Designing a nanobody against 1-deoxy-D-xylulose-5-phosphate synthase

How does a protein grip a surface that water already suits so well? The site on our target, bacterial 1-deoxy-D-xylulose-5-phosphate synthase, mixes acidic and basic side chains with exposed backbone and a few hydrophobic residues. Every polar group buried there gives up water and needs a partner in return. All structures and binding effects described here come from computation, with no experimental measurement behind them.

Target sequence: MTKLRDGNDVAIFGSGIMVSKALEAAKALELEGISVRVLNISTIKPLDREAVIRYASGVDAIVTAEEHTIIGGIGSAVVEALRGVSHAPVEFVGVPDTFGISAEGYGELLTHFKLTSEEVARTVRTLLKGDKK

Starting nanobody: QVQLVESGGGLVQPGGSLRLSCAASGFTFPYIYFNWYRQVPGQGLEWVTSILNDRNINYADSVKGRFTVSRDNPKSTVSLQMNSLKPEDTGVYYCMARRIGGSGNLHWGQGTQVTVSS

Predicted starting complex, target first:
């Protein structure tokens, strides 16, 4: 696991193409005064639990971003690594389990499932705001 | 402590104008970063504009040239002048404030509804 960007408001754990989307989101959020930590997860087996805990600490929101289904991906692995640890709320950006649409190209697939820097940023903002409940 | 209250929302026709206000209280320092966001039901927050200080202002591409943000530090008020409104501008508008140099200090208002409908 590699830290690609330092930040104190949000931690984004990304894999694959979504690392670049997370970095784009981080640059946009910086213009809003939101500092974003970005981690690249290249290996889930084994996932470095101590690194997850360390890089997830000291933030108000945690986002995972992956280009595959969020079930059984880095989102699940990060939440499992944080089990029993006090941490900020976690949200996931990835392909929903109900995928059944064929796409003509990889870029079109990413846009269809909102695997974009805009959706990463929107997820961050919503999580930082929190809902009253 | 810190409170943010938005006002000025309403129903307006396309091409119309509205002026939103965000009244902030409980801030003791002049260096406060302000943002406006908007939210369409069922979607996340979209960034609209930021004002870091009186010389550092940024806008989303979708609102450049139509929206103008300003702040009055003595009155602790931020305003958003919205001109040439489009149906796509419909949503709940939130102001957010943050002290420069801190973490965990994001403060949000309750929101004000803007509806642009023909």
């Amino acid at each position: 696991m590699t830290k690609l960007r330092d930040g104190n408001d949000v931690a984004i754990f990304g894999s694959g193409i979504m690392v670049s989307k997370a970095l784009e989101a981080a640059k946009a959020l910086e213009l809003e005064g939101i500092s974003v930590r970005v981690l690249n997860i290249s290996t889930i087996k084994p996932l470095d639990r101590e690194a997850v805990i360390r890089y997830a600490s000291g933030v108000d929101a945690i986002v995972t971003a992956e280009e595959h289904t969020i079930i059984g991906g880095i989102g699940s692995a990060v939440v499992e690594a944080l089990r029993g640890v006090s941490h900020a709320p976690v949200e996931f950006v990835g392909v929903p389990d109900t995928f059944g649409i064929s796409a003509e190209g990889y870029g079109e697939l990413l846009t269809h499932f909102k695997l974009t820097s805009e959706e990463v940023a929107r997820t961050v903002r919503t999580l930082l705001k929190g809902d009253k409940k | 402590q810190v409170q943010l209250v938005e006002s000025g929302g309403g129903l307006v026709q396309p091409g119309g104008s509205l002026r939103l206000s965000c009244a902030a209280s409980g801030f003791t320092f002049p260096y406060i970063y302000f943002n406006w966001y908007r939210q369409v039901p069922g979607q996340g927050l979209e960034w609209v504009t930021s004002i870091l200080n009186d010389r550092n202002i940024n806008y989303a591409d979708s609102v450049k040239g139509r929206f103008t943000v300003s702040r009055d530090n003595p009155k602790s008020t931020v305003s958003l002048q919205m001109n040439s409104l489009k149906p796509e501008d419909t949503g709940v508008y939130y102001c957010m404030a943050r002290r420069i140099g801190g973490s965990g200090n994001l403060h949000w208002g309750q929101g004000t509804q803007v509806t642009v409908s023909s």

Residues are numbered sequentially along each chain, without an antibody numbering scheme. In the starting model, the nanobody's CDR1 and CDR2 meet the target's L31, E32 and G33, where a helix gives way to a loop. CDR3 reaches target D9, I34 and L128, while the framework lies against target E32 and the helix bearing R125 and K129. Every replacement is in the nanobody, and each mutant is built from and compared with the incumbent, the best design so far.

1. What does R98Q do in CDR3? Result: Predicted affinity decreases sharply. R98 forms a salt bridge with target D9 and a hydrogen bond to the backbone of target G33, whereas the mutant has no reliably modelled binding position. Glutamine is shorter and uncharged, so the likely cost is leaving the aspartate without a positive partner.

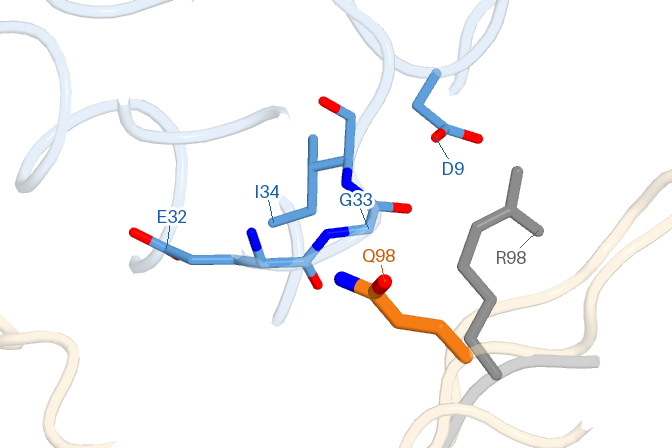
R98Q overlaid on the earlier pose near target D9, E32, G33 and I34, with the old side chain gray, the new one orange and target residues blue. The close-ups each come from a single predicted structure, whose polar contacts are dashed; some don't hold up in repeat predictions, and the text doesn't count them.

2. How do G104A and L106H fare together in CDR3? Result: The mutant underperforms in silico. A104 rests against target D9, which glycine only grazes. H106 keeps leucine's contact with target L128, adds D9 and hydrogen-bonds to target D60. However, N35 and M96 lose their packing against target E32 and I34, respectively. New contacts evidently need not mean a better interface, and the starting design stays.

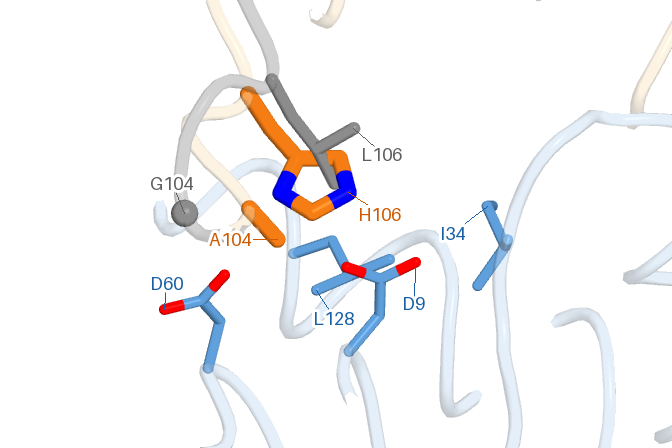
G104A and L106H with target D9, I34, D60 and L128.

3. What happens with N35Y in CDR1 and G104V in CDR3? Result: Computed binding goes down steeply. N35 sits against target E32 and hydrogen-bonds to its backbone, while G104 skims target D9 and D60. The mutant cannot be placed with confidence. Both replacements add bulk, so crowding is plausible, but we cannot assign it to either.

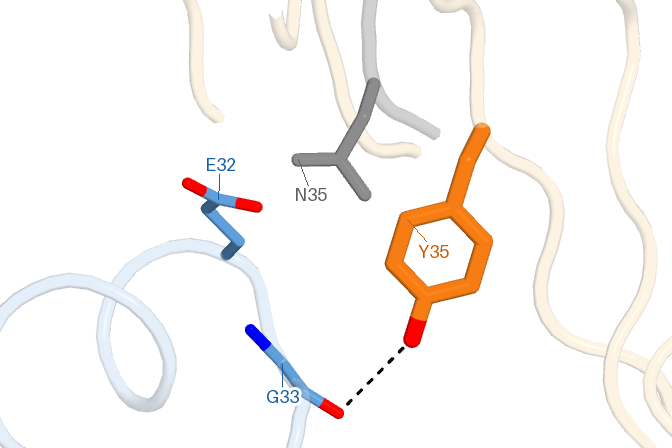
N35Y beside target E32 and G33.

4. What about R98K with N105R, both in CDR3? Result: Predicted affinity increases, and this mutant becomes the incumbent. K98 preserves the salt bridge to target D9, though arginine's hydrogen bond to target G33 is lost, as is M96's packing on target I34. N105 has no persistent contact, whereas R105 just reaches target D60. Extra positive charge near these aspartates may help, although neither replacement is tested alone.

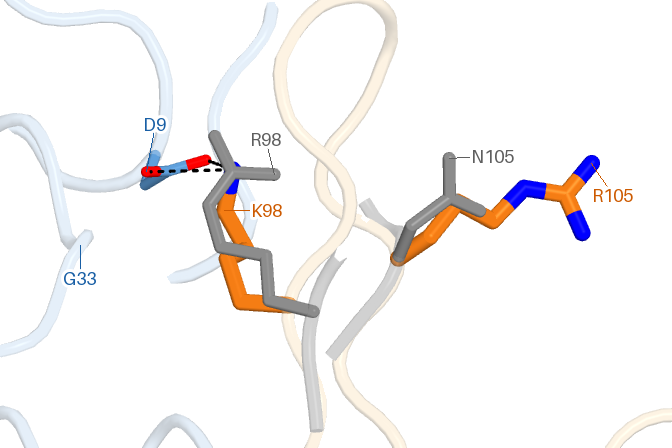
R98K and N105R, shown with target D9 and G33.

5. Where do N58D in CDR2 and L106E in CDR3 take us? Result: The pair is predicted to be strongly deleterious. In the incumbent, N58 brushes target L31 and L106 packs against target L128; the mutant yields no dependable pose. Both replacements bring negative charge toward acidic parts of the site, and L106E also removes a hydrophobic side chain. Either could be responsible.

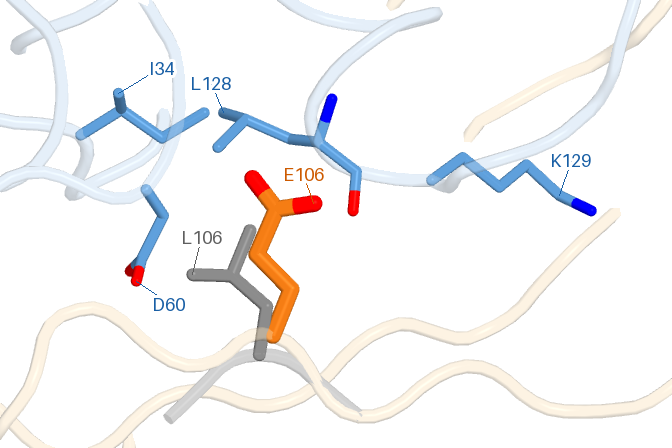
L106E overlaid on the earlier pose near target I34, D60, L128 and K129.

6. What is the effect of Y33N in CDR1? Result: It outperforms the incumbent in silico and is carried forward. The tyrosine lies against target G33, which the asparagine hardly reaches. Meanwhile, nanobody N58 gains a hydrogen bond to the backbone of target L31. Perhaps removing the large ring lets CDR2 settle closer, so that the benefit appears away from the replacement itself.

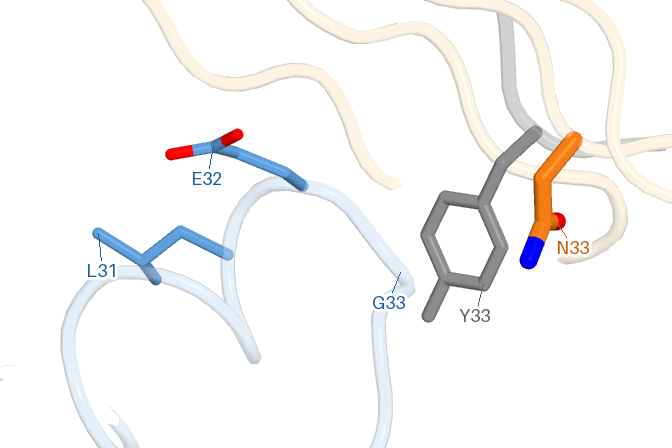
Y33N with target L31, E32 and G33.

7. How does CDR3 respond to K98S and L106N? Result: Computed binding goes down. S98 makes no lasting target contact, giving up lysine's packing and salt bridge with target D9. N106 only grazes target L128, against which leucine packs. Shorter or more polar side chains thus thin the interface at both positions, and their costs cannot be separated.

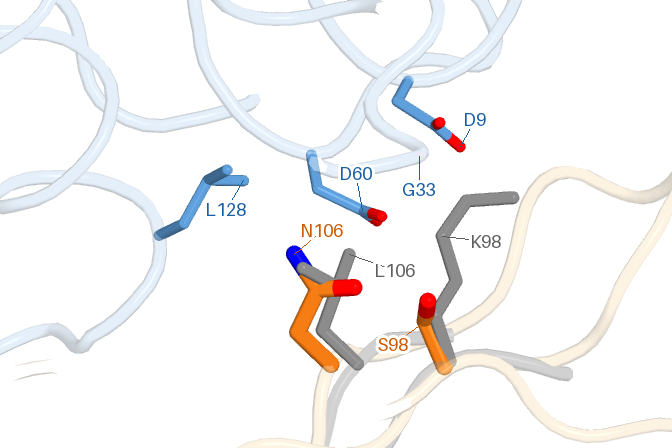
K98S and L106N with target D9, G33, D60 and L128.

8. What follows from N35H in CDR1 and L106Y in CDR3? Result: The combination is computed to be highly unfavorable. The incumbent uses N35 to bond to the backbone of target E32 and L106 to cover target L128, but no credible complex emerges for the mutant. Histidine may fit poorly, or tyrosine's hydroxyl may lack a partner; this pair cannot tell us which.

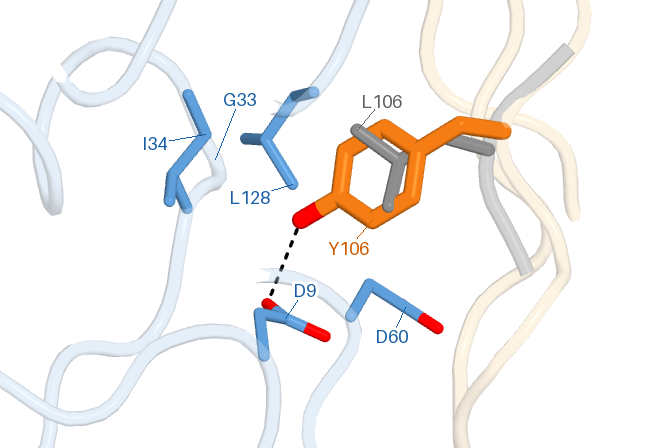
L106Y with target D9, G33, I34, D60 and L128.

9. Does G104H in CDR3 make a difference? Result: It is predicted to be neutral, so the incumbent stays. Glycine has only glancing contact with target D9 and D60, and histidine keeps no steady contact at all. The ring probably points into solvent, where it neither helps nor obstructs.

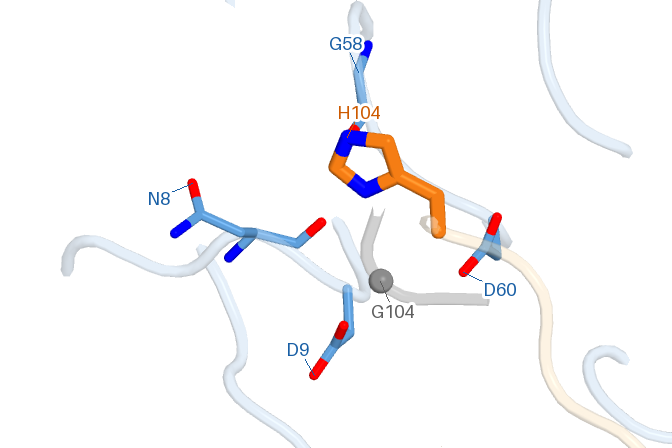
G104H near target N8, D9, G58 and D60.

10. And N56T in CDR2? Result: Predicted affinity is essentially unchanged, and the replacement is not kept. Neither asparagine nor threonine engages the target consistently. Belonging to a CDR does not by itself put a residue in the interface.

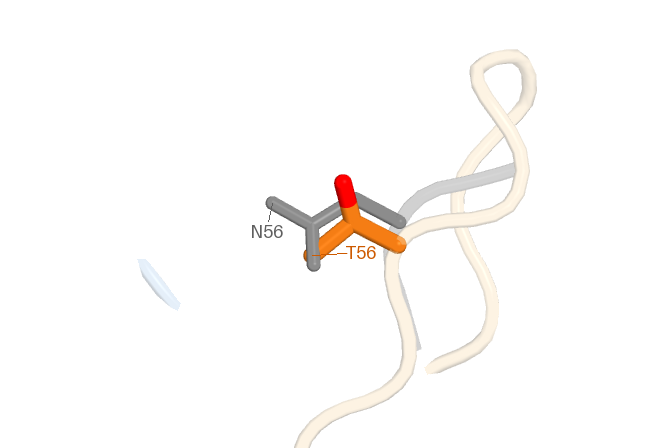
N56T, with no target residue close enough to be drawn.

11. What do L52F and N58D do together in CDR2? Result: The mutant underperforms by a wide margin in silico. F52 extends leucine's contact with target G33 to E32. D58, however, loses asparagine's hydrogen bond to the backbone of target L31 and most of its packing, and S50 loses its bond to that backbone too. Bonds gained from L45 to target R125 and from K98 to target G33 do not compensate. Aspartate is a reasonable suspect because, unlike asparagine, its side chain cannot donate a hydrogen bond to a carbonyl.

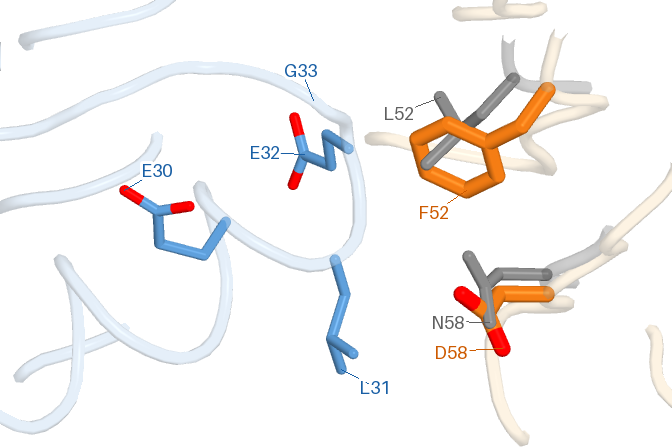
L52F and N58D with target E30, L31, E32 and G33.

12. How about N35D in CDR1 with N58K in CDR2? Result: Predicted affinity decreases greatly, and the modelled pose becomes unreliable. In the incumbent, N35 and N58 hydrogen-bond to the backbones of target E32 and L31, respectively. Aspartate would put a negative charge beside E32, while lysine may be too long to take over from N58. Neither explanation is isolated here.

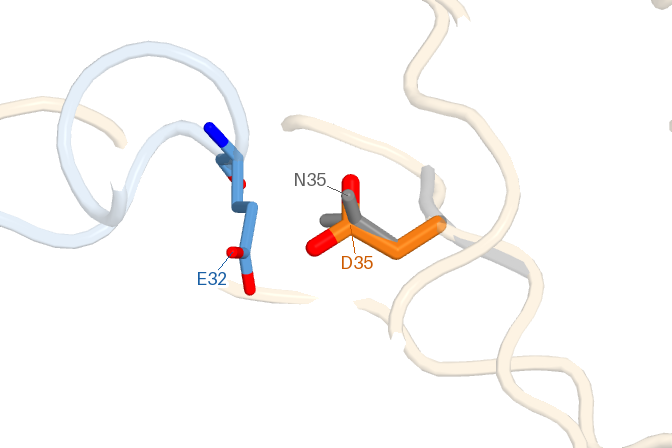
N35D overlaid on the earlier pose beside target E32.

13. What does L52M change in CDR2? Result: Computed binding stays about level, and leucine is retained. Methionine packs against target E32 where leucine meets G33. N58 loses its hydrogen bond to target L31, and K98 its packing on target D9. The contacts do not explain why these losses cost so little, but they warn us against treating that N58 bond as indispensable.

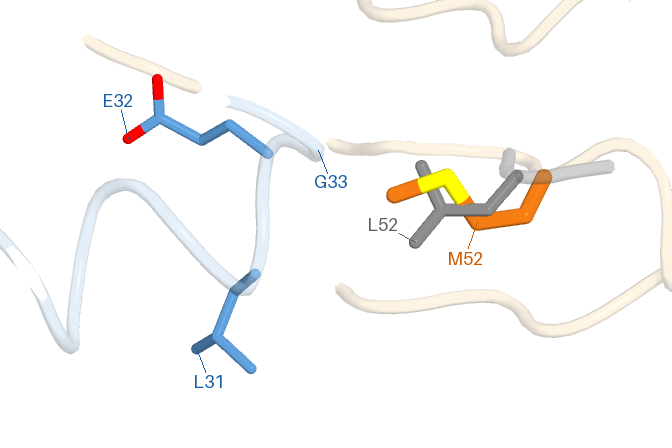
L52M with target L31, E32 and G33.

14. What comes of S50F in CDR2 and K98T in CDR3? Result: Together they are predicted to be severely deleterious. S50 hydrogen-bonds to the backbone of target L31 and K98 pairs with target D9, whereas the mutant finds no convincing pose. Phenylalanine is bulky and has no hydroxyl, and threonine has no charge, so either might undermine the interface.

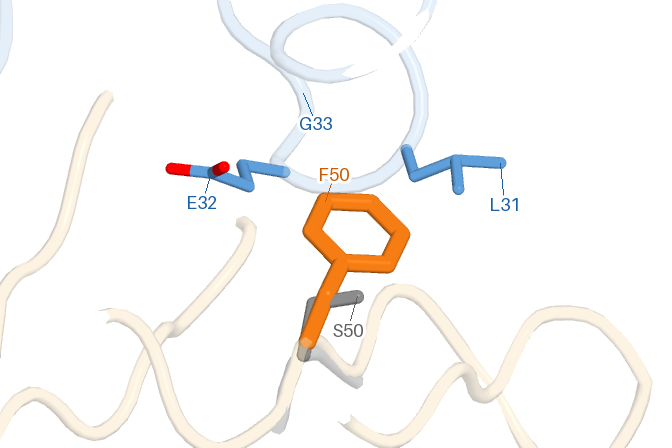
S50F overlaid on the earlier pose near target L31, E32 and G33.

15. How does L52F in CDR2 fare with K98I in CDR3? Result: The pair is predicted to be neutral and is not carried forward. F52 adds target L31 to the contact with G33. I98 packs on target G33 and gives up the salt bridge to D9, but R105 now pairs with D9 and bonds to the G33 backbone. This suggests that another cation can stand in for K98. Phenylalanine's presence here also strengthens the suspicion against N58D in mutant 11.

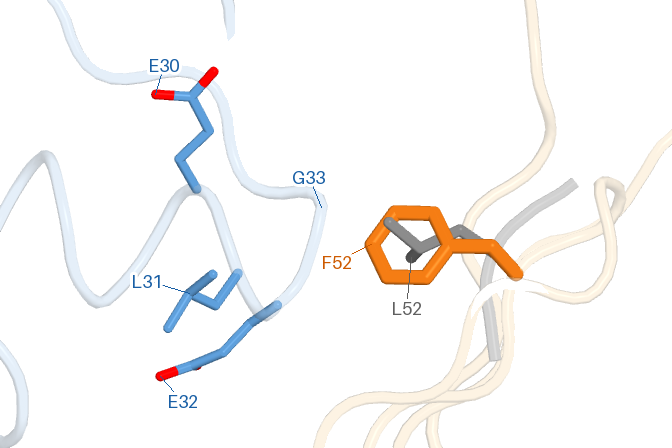
L52F with target E30, L31, E32 and G33.

16. What does the extra methylene of N35Q do in CDR1? Result: Predicted affinity decreases. Glutamine keeps the hydrogen bond to the backbone of target E32 but loses asparagine's packing on that residue. S50 switches its backbone bond from target L31 to E32, and N58 stops packing on L31, although K98 gains a bond to target G33. The longer amide seems to shift the neighboring contacts out of register.

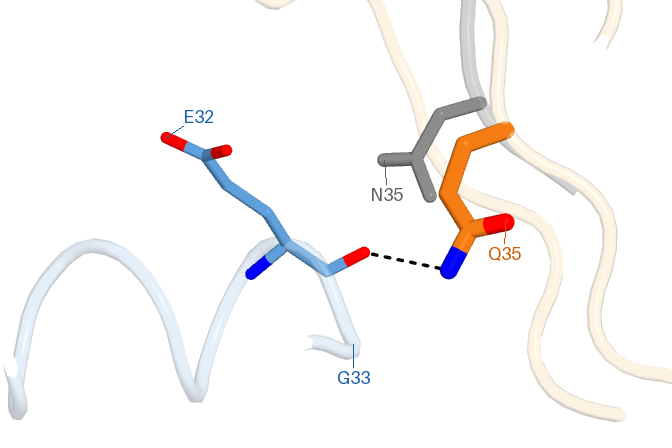
N35Q beside target E32 and G33.

17. What is the effect of L106F in CDR3? Result: It is computed to be favorable, and this mutant becomes the incumbent. Leucine packs against target L128, while phenylalanine also reaches target D9, I34 and D60, with K98 giving up its packing on D9. The broad, nonpolar ring probably fills the space between I34 and L128 better. The histidine and tyrosine tried here came with other replacements, so their outcomes do not rule out rings.

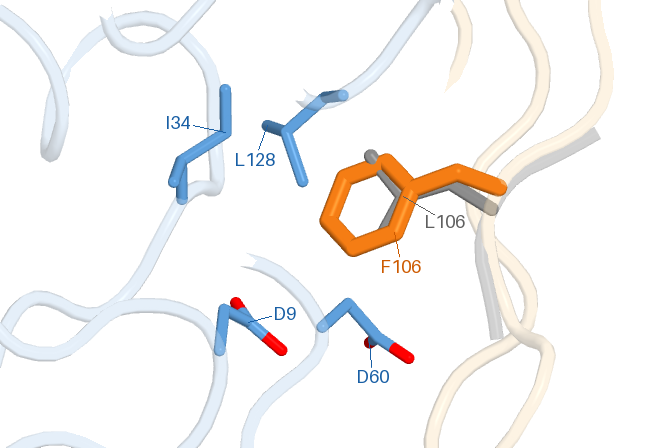
L106F with target D9, I34, D60 and L128.

18. What happens with N35K in CDR1? Result: Computed binding goes down sharply. Lysine packs against target E32 and G33 but loses asparagine's hydrogen bond to the E32 backbone and forms no salt bridge. S50 moves its bond from target L31 to E32, N58 loses its bond to L31, and Y37 stops packing on E32. As with glutamine, extra length appears to disturb the neighbors, even with an opposite charge close by.

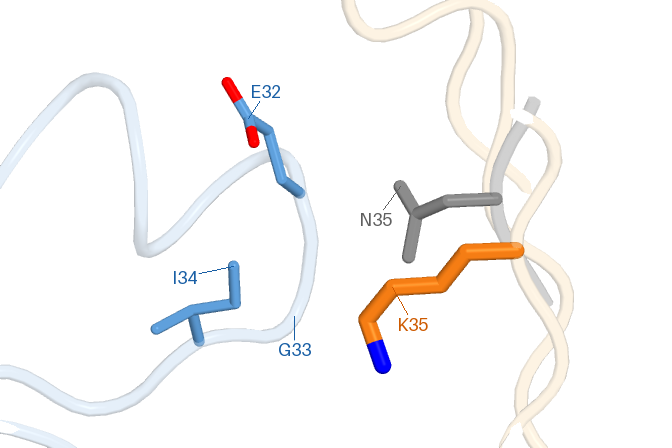
N35K with target E32, G33 and I34.

The best design is mutant 17, which carries Y33N, R98K, N105R and L106F. It far outperforms the starting nanobody in silico, and its interface is modelled with confidence.

Final nanobody: QVQLVESGGGLVQPGGSLRLSCAASGFTFPYINFNWYRQVPGQGLEWVTSILNDRNINYADSVKGRFTVSRDNPKSTVSLQMNSLKPEDTGVYYCMAKRIGGSGRFHWGQGTQVTVSS

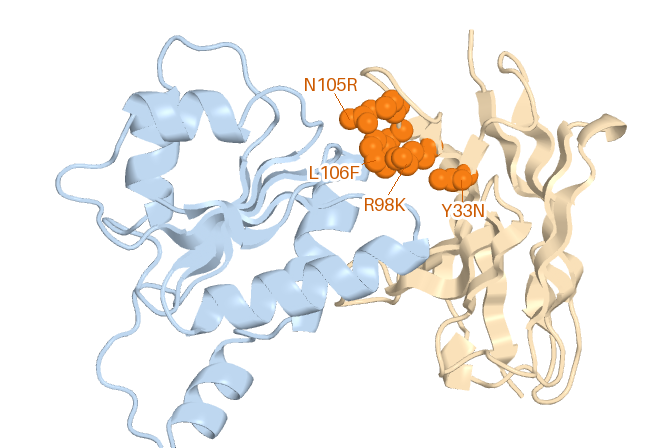
The final complex, with the target pale blue, the nanobody pale orange and side chains that differ from the start as orange spheres.

So what does this target want from a binder? Along the target's L31 to G33 stretch, the predictions favor compact, neutral hydrogen-bonding side chains: N35 for the backbone of E32, and S50 and N58 for that of L31. Asparagine is also preferred to tyrosine at nanobody position 33, while position 52 tolerates several hydrophobic residues.

At the target's acidic loops, the predictions favor long, positive side chains. In the final model, K98 pairs with target D9 and bonds to the G33 backbone, while R105 pairs with target D9 and D60 and bonds to the N8 backbone. Beside them, position 106 does best with phenylalanine, spanning target I34 and L128. The framework, never varied, completes the interface: Y37 and W47 meet target E32, and L45, Y94 and W108 lie along the helix carrying target R125, L128 and K129.

The predictions argue most clearly against lengthening N35 or leaving target D9 without a positive partner. On the weaker evidence of paired replacements, they also discourage acidic residues at nanobody positions 35, 58 and 106, bulk at 50 and polar side chains at 106.